User: Which surface of the Clr5 domain-containing protein from Xylariales does this nanobody cover?

Target: MGKKSKKKDRKEGKGNEGQPSQSAKASPAIVRDWEEYFRVGDMQDWQRLMDDLGFDERFNSKTQCRKALKKVWVNIHDFLAAVKVGERPYRFRSEFELAEYTRSTHKIYPRKRLKKGSPLCSLLANILS

Starting nanobody: EVQLVESGGGLVQPGGSLRLSCAASGRTVSSLIMGWFRQAPGQEREFVALIRPRSGSTDYSDSAKGRFTISRDNAKNTVYLQMNSLKPEDTGVYFCAARSNSDPPYNYWGQGTQVTVSS

Computed backbone of the complex, before any changes:
Amino acid sequence: MGKKSKKKDRKEGKGNEGQPSQSAKASPAIVRDWEEYFRVGDMQDWQRLMDDLGFDERFNSKTQCRKALKKVWVNIHDFLAAVKVGERPYRFRSEFELAEYTRSTHKIYPRKRLKKGSPLCSLLANILS
Amino acid sequence: EVQLVESGGGLVQPGGSLRLSCAASGRTVSSLIMGWFRQAPGQEREFVALIRPRSGSTDYSDSAKGRFTISRDNAKNTVYLQMNSLKPEDTGVYFCAARSNSDPPYNYWGQGTQVTVSS
Repeated sequence: MGKKSKKKDRKEGKGNEGQPSQSAKASPAIVRDWEEYFRVGDMQDWQRLMDDLGFDERFNSKTQCRKALKKVWVNIHDFLAAVKVGERPYRFRSEFELAEYTRSTHKIYPRKRLKKGSPLCSLLANILS
Repeated sequence: EVQLVESGGGLVQPGGSLRLSCAASGRTVSSLIMGWFRQAPGQEREFVALIRPRSGSTDYSDSAKGRFTISRDNAKNTVYLQMNSLKPEDTGVYFCAARSNSDPPYNYWGQGTQVTVSS
């Protein structure tokens, strides 16, 4: 099987030159949408996120929020779309269901764009472990 | 049980303003996601605005941004929708809605109040 020549046909080094290495250029739409949603990430922004995820309690610290997020499985694309229309985001029942959904739909958030301390660190940690 | 009663609808010229009120009973508006929706004849009900219980932050549909403001008065247990720069496209029945953070979808609805924007 001559699979090696098939790799050359893709032109991997040329096809997507502008995306992988240049964070100063245009960010993927999902990254910009998340940053617009989460804003500066102060405690009010965290409480708003927890409200949107369906928690009925007030959180007193970002650490409390991060602990609560460990069992929350949401697709980030679908989360932002639901919030935009005033609906509660769908929460998957397991990490496995979220991972299968994310892979099959290609609704991915690029992990290399994660900022330290972001709630995405918790929300994305369980997708492919 | 939560009951919601809207008021403040009416006829207004394009460019005009209205303030809708939603008086709630049964639970405090600060413990619920409160929202406004609207429905024009022959169309599905659409989201307009919401206010969150704990953070107090708001969201708006694209058509409402910059023109409409949702707010609440906890002492009167009332939520408001201030509508400015009204357009004929804003015509419809406006519904107040509520849910807790744990109860999708919106579980409580008012009867609606008519808003007509016409010259």

Advisor: It covers a highly charged patch: helical Gln47, Arg48, Asp51 and Asp52, the loop from Gly54 to Arg58, and a stretch from Lys84 to Arg88. The nanobody's CDR2 meets the helix and loop, while CDR3 reaches the loop, Gly86 and Arg88. Numbering is sequential along each chain, not an antibody scheme. All structures and effects here are computed, not measured.

User: What does P53I/S55I do in CDR2? Pro53 grazes target Asp51, while Ser55 hydrogen-bonds to it and lies against Gln47 and Arg48.

Advisor: The pair is predicted to boost binding greatly, making this design the current lead. Ile53 has no stable contact, Ile55 packs against target Gln44, Gln47 and Arg48, and binder Ser31 gains a hydrogen bond to Asp56. Broader packing may help, but neither mutation can be credited alone.

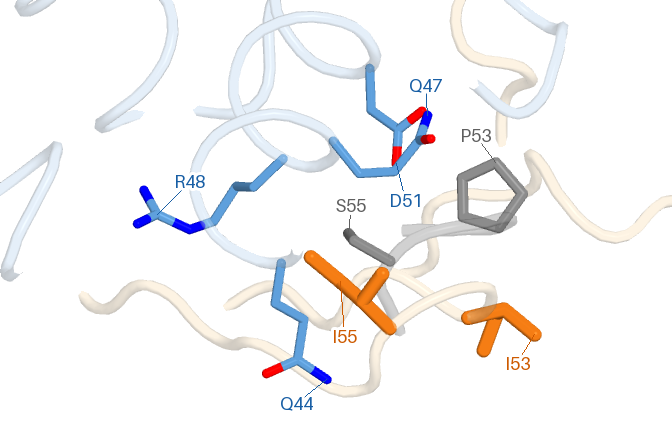
S55I and P53I near target Gln44, Gln47, Arg48 and Asp51, with old side chains gray, new ones orange and target residues blue. Each close-up shows one of several predicted models, with close polar atoms joined by dashes; a bond that most other predictions lack is treated as absent in the text.

User: And S57K/Y106W? Ser57 in CDR2 brushes target Arg48, and Tyr106 in CDR3 brushes Gly86.

Advisor: The modelled interaction gets much weaker. No reliable binding arrangement emerges, so the new contacts are unknown. Lysine might be repelled by Arg48, or tryptophan might be too large.

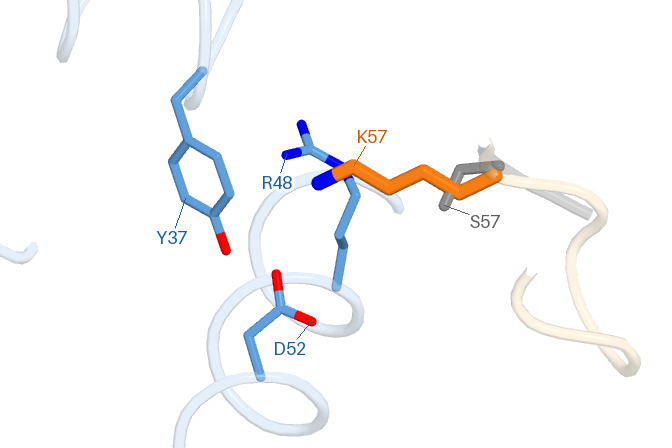
S57K overlaid on the earlier pose, near target Tyr37, Arg48 and Asp52.

User: In CDR1, Ser31 touches and hydrogen-bonds to target Asp56. What about S31Y?

Advisor: This single mutation is predicted to be very damaging, leaving the nanobody's placement uncertain. An aromatic ring probably cannot fit where the small serine meets Asp56.

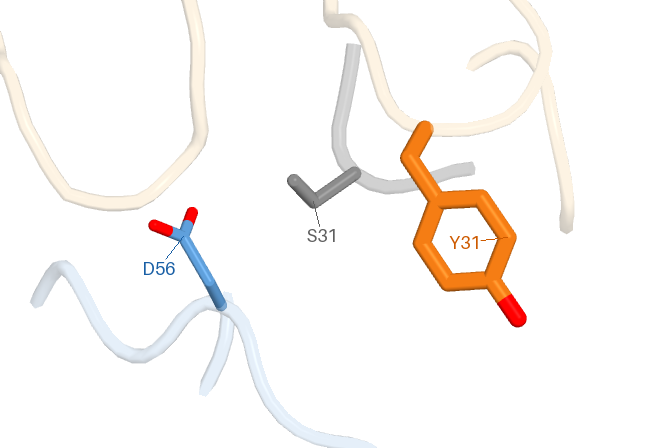
S31Y superimposed on the earlier pose, beside target Asp56.

User: How does I53P/R54Y/P105T fare? Ile53 and CDR3's Pro105 have no lasting contacts. Arg54 forms a salt bridge with target Asp51 and bonds to the Asp56 backbone, but sits against Arg58.

Advisor: The predicted effect is positive, and all three carry forward into the current lead. Tyr54 packs against target Arg58, Pro53 grazes Asp51 and Arg58, and Thr105 makes no stable contact. Relieving repulsion between two arginines plausibly outweighs the lost salt bridge, though the mutations are not separated.

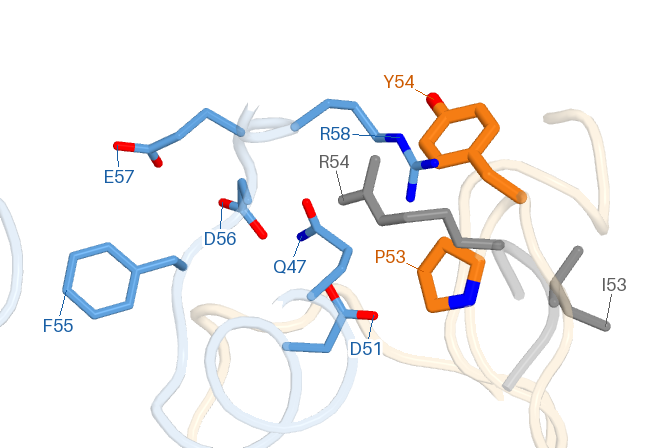
R54Y and I53P near target Gln47, Asp51, Asp56 and Arg58.

User: Ile55 now rests on target Gln44 and Gln47. What happens on reverting it with I55S?

Advisor: The reversion is predicted to be advantageous and joins the current lead. Ser55 hydrogen-bonds to target Asp51 through both backbone and hydroxyl, and packs against Gln47 and Arg48. Binder Arg52 also regains contact with Asp52. With Tyr54 next door, a small hydrogen-bond donor apparently suits this spot better than isoleucine.

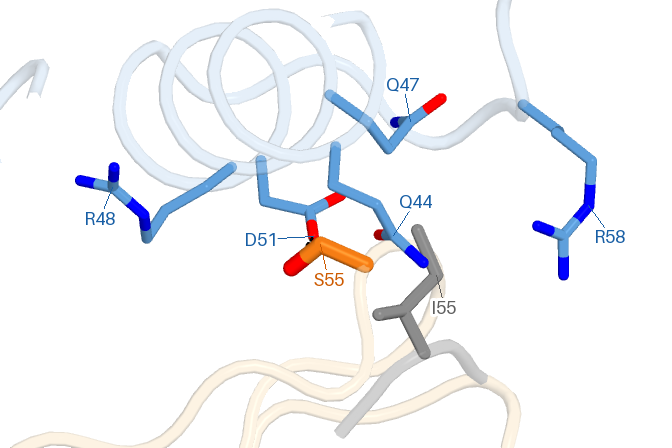
I55S among target Gln44, Gln47, Arg48 and Asp51.

User: What of R99E/P104Y/Y106T in CDR3? Arg99 lies against target Arg88, Pro104 skims it, and Tyr106 hydrogen-bonds to the Gly86 backbone.

Advisor: Together they are predicted to diminish binding sharply. Glu99 forms a salt bridge with Arg88, and Tyr104 packs against target Arg88 and Arg91, but Thr106 loses Gly86. Binder Asn101 and Ser102 also lose hydrogen bonds to Asp51 and Arg88, respectively. These losses may outweigh the new charge pair.

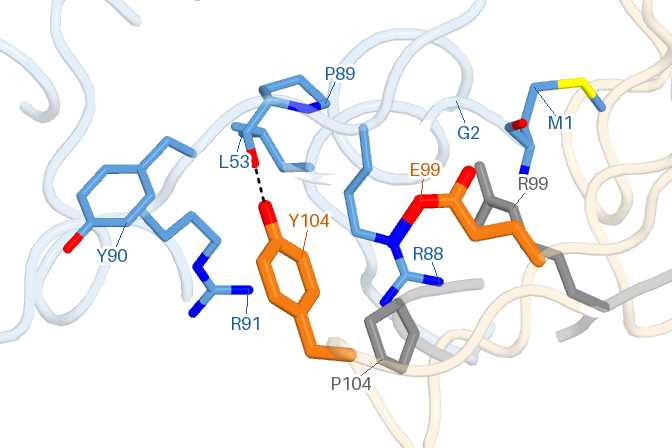
R99E and P104Y near target Met1, Arg88 and Arg91.

User: Would S55E change much, given Ser55's hydrogen bonds to target Asp51?

Advisor: It is predicted to be tolerated, with little net change, and the current lead keeps serine. Glu55 loses those bonds and sits near the like-charged Asp51, but gains a salt bridge with target Arg58. The effects may roughly cancel.

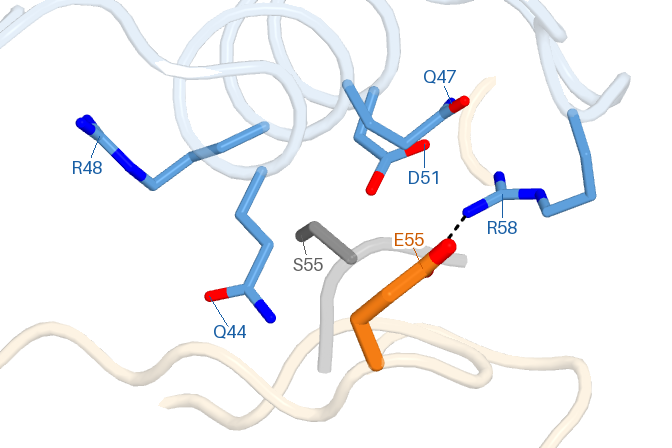
S55E near target Gln47, Arg48, Asp51 and Arg58.

User: And R52P/S100P? Binder Arg52 lies against target Arg48, Asp51 and Asp52, forming a salt bridge with the last. Ser100 just reaches Asp56.

Advisor: The predicted effect is strongly negative, with no dependable model of the complex. Proline cannot replace the salt bridge, and either proline could distort its loop.

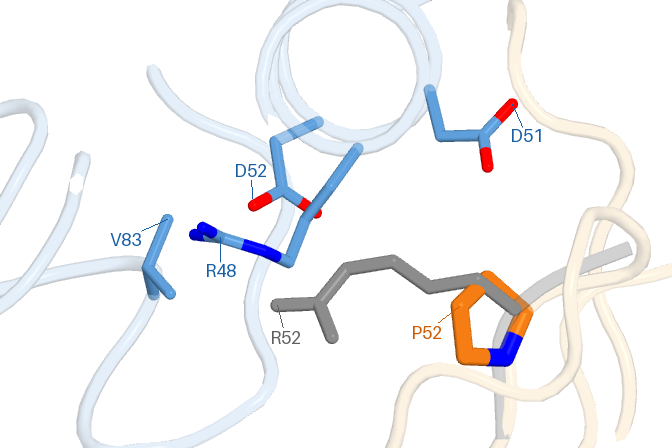
R52P overlaid on the earlier pose, near target Arg48, Asp51 and Asp52.

User: How about S100G/N101W? Beside Ser100's light contact with target Asp56, Asn101 hydrogen-bonds to Asp51, Phe55 and Asp56 and touches Gly54.

Advisor: The modelled interaction weakens greatly, and the nanobody finds no convincing position. Tryptophan probably cannot reproduce asparagine's compact hydrogen-bond network, while glycine may loosen CDR3.

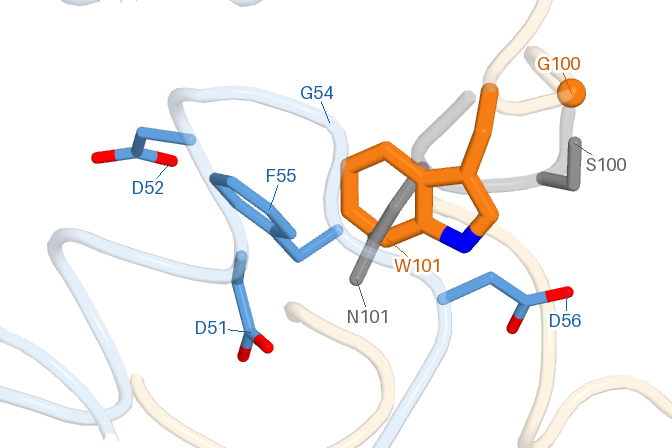
N101W and S100G near target Asp51, Gly54, Phe55 and Asp56.

User: What about Y54Q/N101V/S102Y? Tyr54 spans target Gln47, Asp51 and Asp56 to Arg58, Asn101 holds that network, and Ser102 hydrogen-bonds to Asp56 and Arg88.

Advisor: This design is predicted to diminish binding severely. Gln54 keeps part of tyrosine's footprint. Val101 still touches the target loop but makes no hydrogen bonds, and Tyr102 keeps the backbone bond to Arg88 while merely packing against Asp56. Lost bonds to the two aspartates are a likely cause, though no single mutation can be blamed.

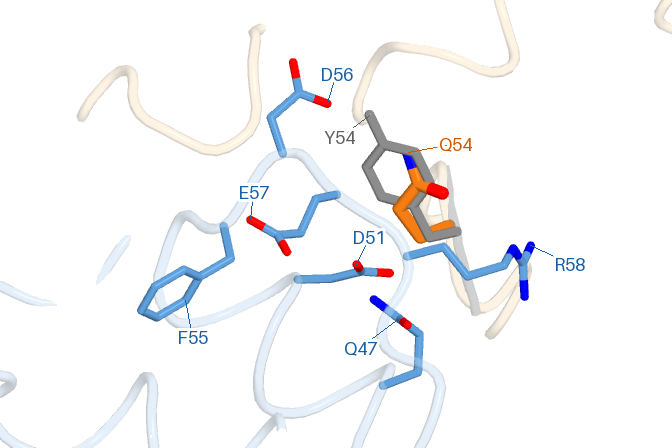
Y54Q near target Gln47, Asp51, Glu57 and Arg58.

User: What does R52K do, at the arginine that pairs with target Asp52?

Advisor: Although the charge is conserved, it is predicted to be highly damaging. Lys52 holds no stable contact, the nanobody shifts, and binder Phe47 and Leu50 lose their packing on the target's Val85–Gly86 stretch. Arginine's longer reach and flat, multiply bonding tip seem to anchor the arrangement.

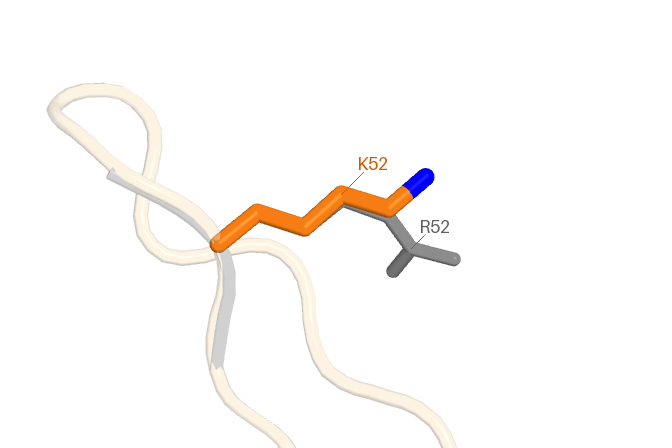
R52K with the old binder overlaid on the new pose, and no target residue close enough to draw.

User: And S31T/S100D/D103E? Ser31 has no regular contact now, Ser100 brushes target Asp56, and Asp103 brushes Arg88.

Advisor: The modelled interaction gets weaker. Thr31 grazes Asp56, Asp100 has no stable contact, and Glu103 still only skims Arg88. Binder Asn101 trades its bond to the Asp51 side chain for one to that residue's backbone and loses Phe55. Extra negative charge near an acidic loop may be responsible, but that is uncertain.

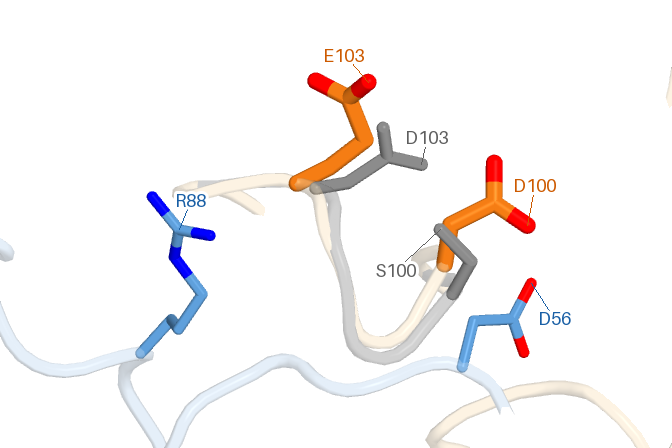
D103E and S100D near target Asp56 and Arg88.

User: How does I33Y/Y54N/T105P turn out? CDR1's Ile33 and CDR3's Thr105 lack steady contacts, while Tyr54 covers target Gln47, Asp51 and the loop.

Advisor: The predicted effect is large and negative. Tyr33 hydrogen-bonds to target Asp51 and Asp52, Asn54 bonds to Asp51 and Asp56, and Pro105 makes no stable contact. However, binder Phe47 and Tyr106 both lose Gly86. New bonds on one side may come at the expense of fit on the other.

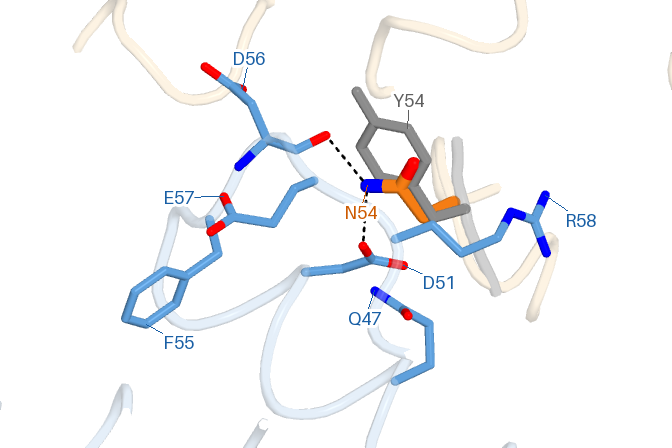
Y54N near target Gln47, Asp51, Asp56 and Arg58.

User: What about Y54R/D103E, changing that broadly packed tyrosine and the aspartate that skims target Arg88?

Advisor: The pair is predicted to diminish binding. Arg54 forms a salt bridge with target Asp51 but lacks tyrosine's packing, and Glu103 still hardly reaches Arg88. Binder Phe47 and Leu50 lose Gly86. This fits a preference for a neutral residue at 54, although D103E may contribute.

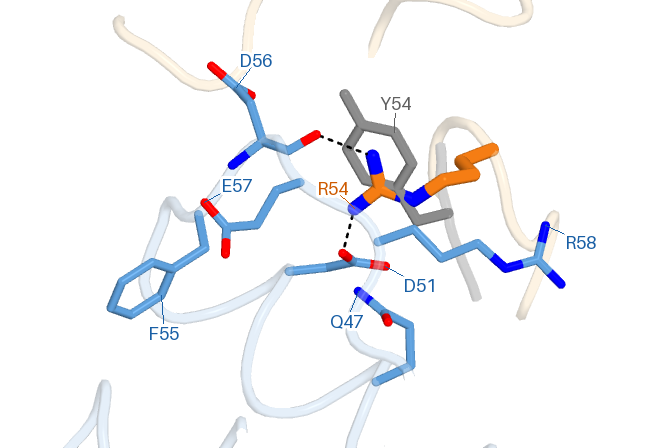
Y54R near target Gln47, Asp51, Asp56 and Arg58.

User: And S57W/S102W? Ser57 rests on target Arg48, and Ser102 bonds to Asp56 and Arg88.

Advisor: The modelled interaction becomes far weaker, with no trustworthy arrangement to inspect. Either tryptophan could crowd the interface, and the hydroxyl that bonds to Asp56 is gone.

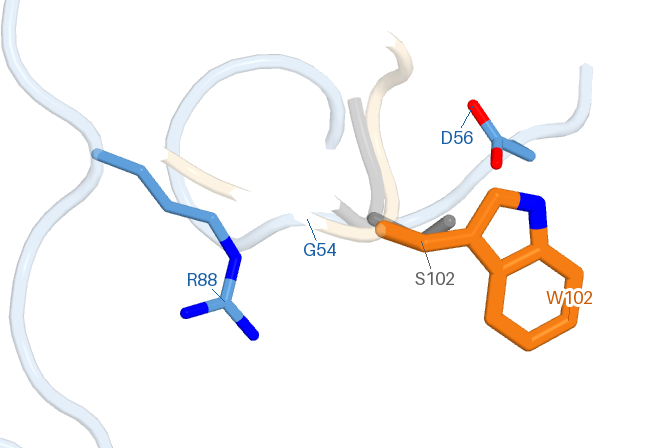
S102W superimposed on the earlier pose, near target Gly54, Asp56 and Arg88.

User: What does L50F/R52Y do in CDR2? Leu50 packs against target Gly86, and Arg52 pairs with Asp52.

Advisor: It is predicted to be severely damaging, and the binding geometry is unresolved. Losing the arginine could be enough, judging by R52K, though phenylalanine might also crowd Gly86.

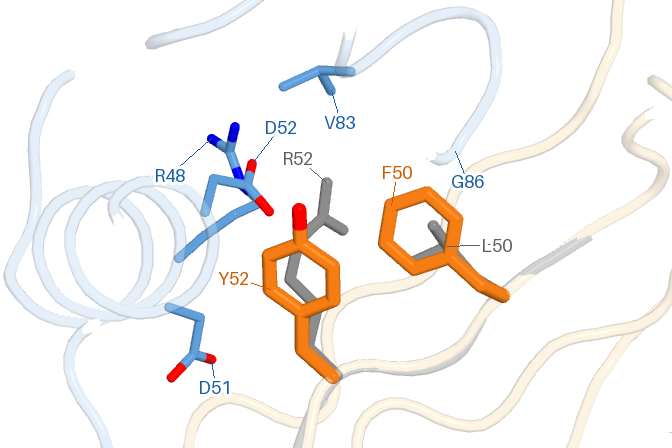
R52Y and L50F overlaid on the earlier pose, near target Arg48, Asp52 and Gly86.

User: How about S100R/N101T/S102I? All three original residues meet target Asp56, with Asn101 also bonding to Asp51 and Phe55, and Ser102 to Arg88.

Advisor: Predicted binding falls steeply, and no credible placement results. Threonine may be too short to replace asparagine, and isoleucine has no hydroxyl for Asp56. Arginine's part is unclear.

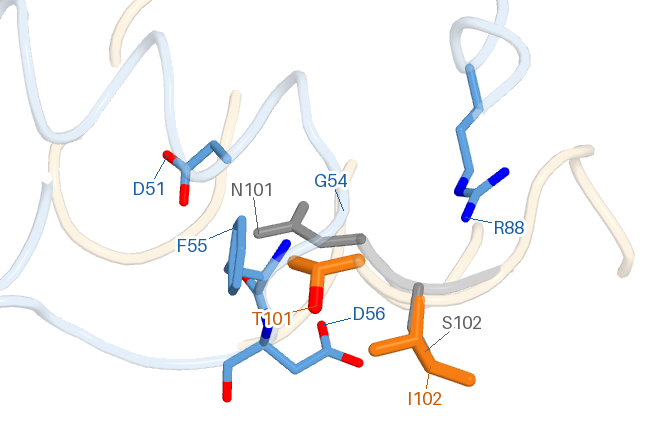
N101T and S102I overlaid on the earlier pose, near target Asp51, Asp56 and Arg88.

User: What about Y54N alone, replacing the ring that lies across target Gln47, Asp51 and Asp56 to Arg58?

Advisor: The modelled interaction is about unchanged, so the current lead keeps tyrosine. Asn54 packs against Gln47 and Arg58 and hydrogen-bonds to Asp51 and the loop backbone, perhaps offsetting the lost ring and binder Tyr106's lost bond to Gly86. The predicted drop with I33Y/Y54N/T105P therefore probably involves the other mutations.

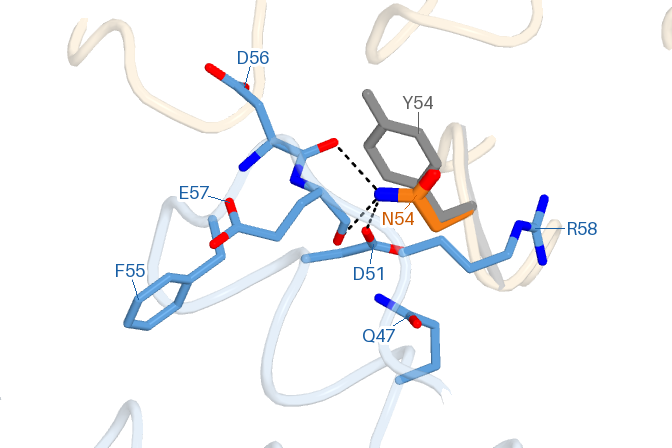
Y54N beside target Gln47, Asp51, Asp56, Glu57 and Arg58.

User: Which design is best overall?

Advisor: The one reached with I55S, which differs from the start only by R54Y/P105T. It is predicted to bind far more strongly than the start, and its interface is modelled with confidence.

Final nanobody: EVQLVESGGGLVQPGGSLRLSCAASGRTVSSLIMGWFRQAPGQEREFVALIRPYSGSTDYSDSAKGRFTISRDNAKNTVYLQMNSLKPEDTGVYFCAARSNSDPTYNYWGQGTQVTVSS

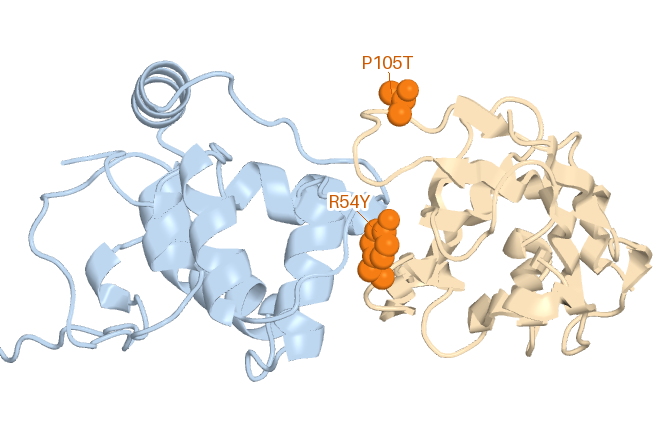
The final complex, with the target pale blue, the binder pale orange and side chains that differ from the start as orange spheres.

User: So what does this target want from a binder?

Advisor: The predictions favor arginine at binder position 52, paired with target Asp52, where even lysine falls far short. At 54 they favor a neutral residue that fits alongside target Arg58, either tyrosine or asparagine. At 55, serine bonding to Asp51 does better than isoleucine once Tyr54 is present, and about as well as glutamate.

In CDR3, they favor keeping the compact, polar Asn101 and Ser102 against target Asp51 and Asp56, although these are only changed alongside other residues. Binder Phe47, Leu50 and Tyr106 hold the other side of the interface around Gly86.

They argue against replacing Arg52, putting tyrosine at 31, and combinations that add bulk at 57 or 100 to 102. A new salt bridge or hydrogen bond is no guarantee of better predicted binding when existing contacts are lost.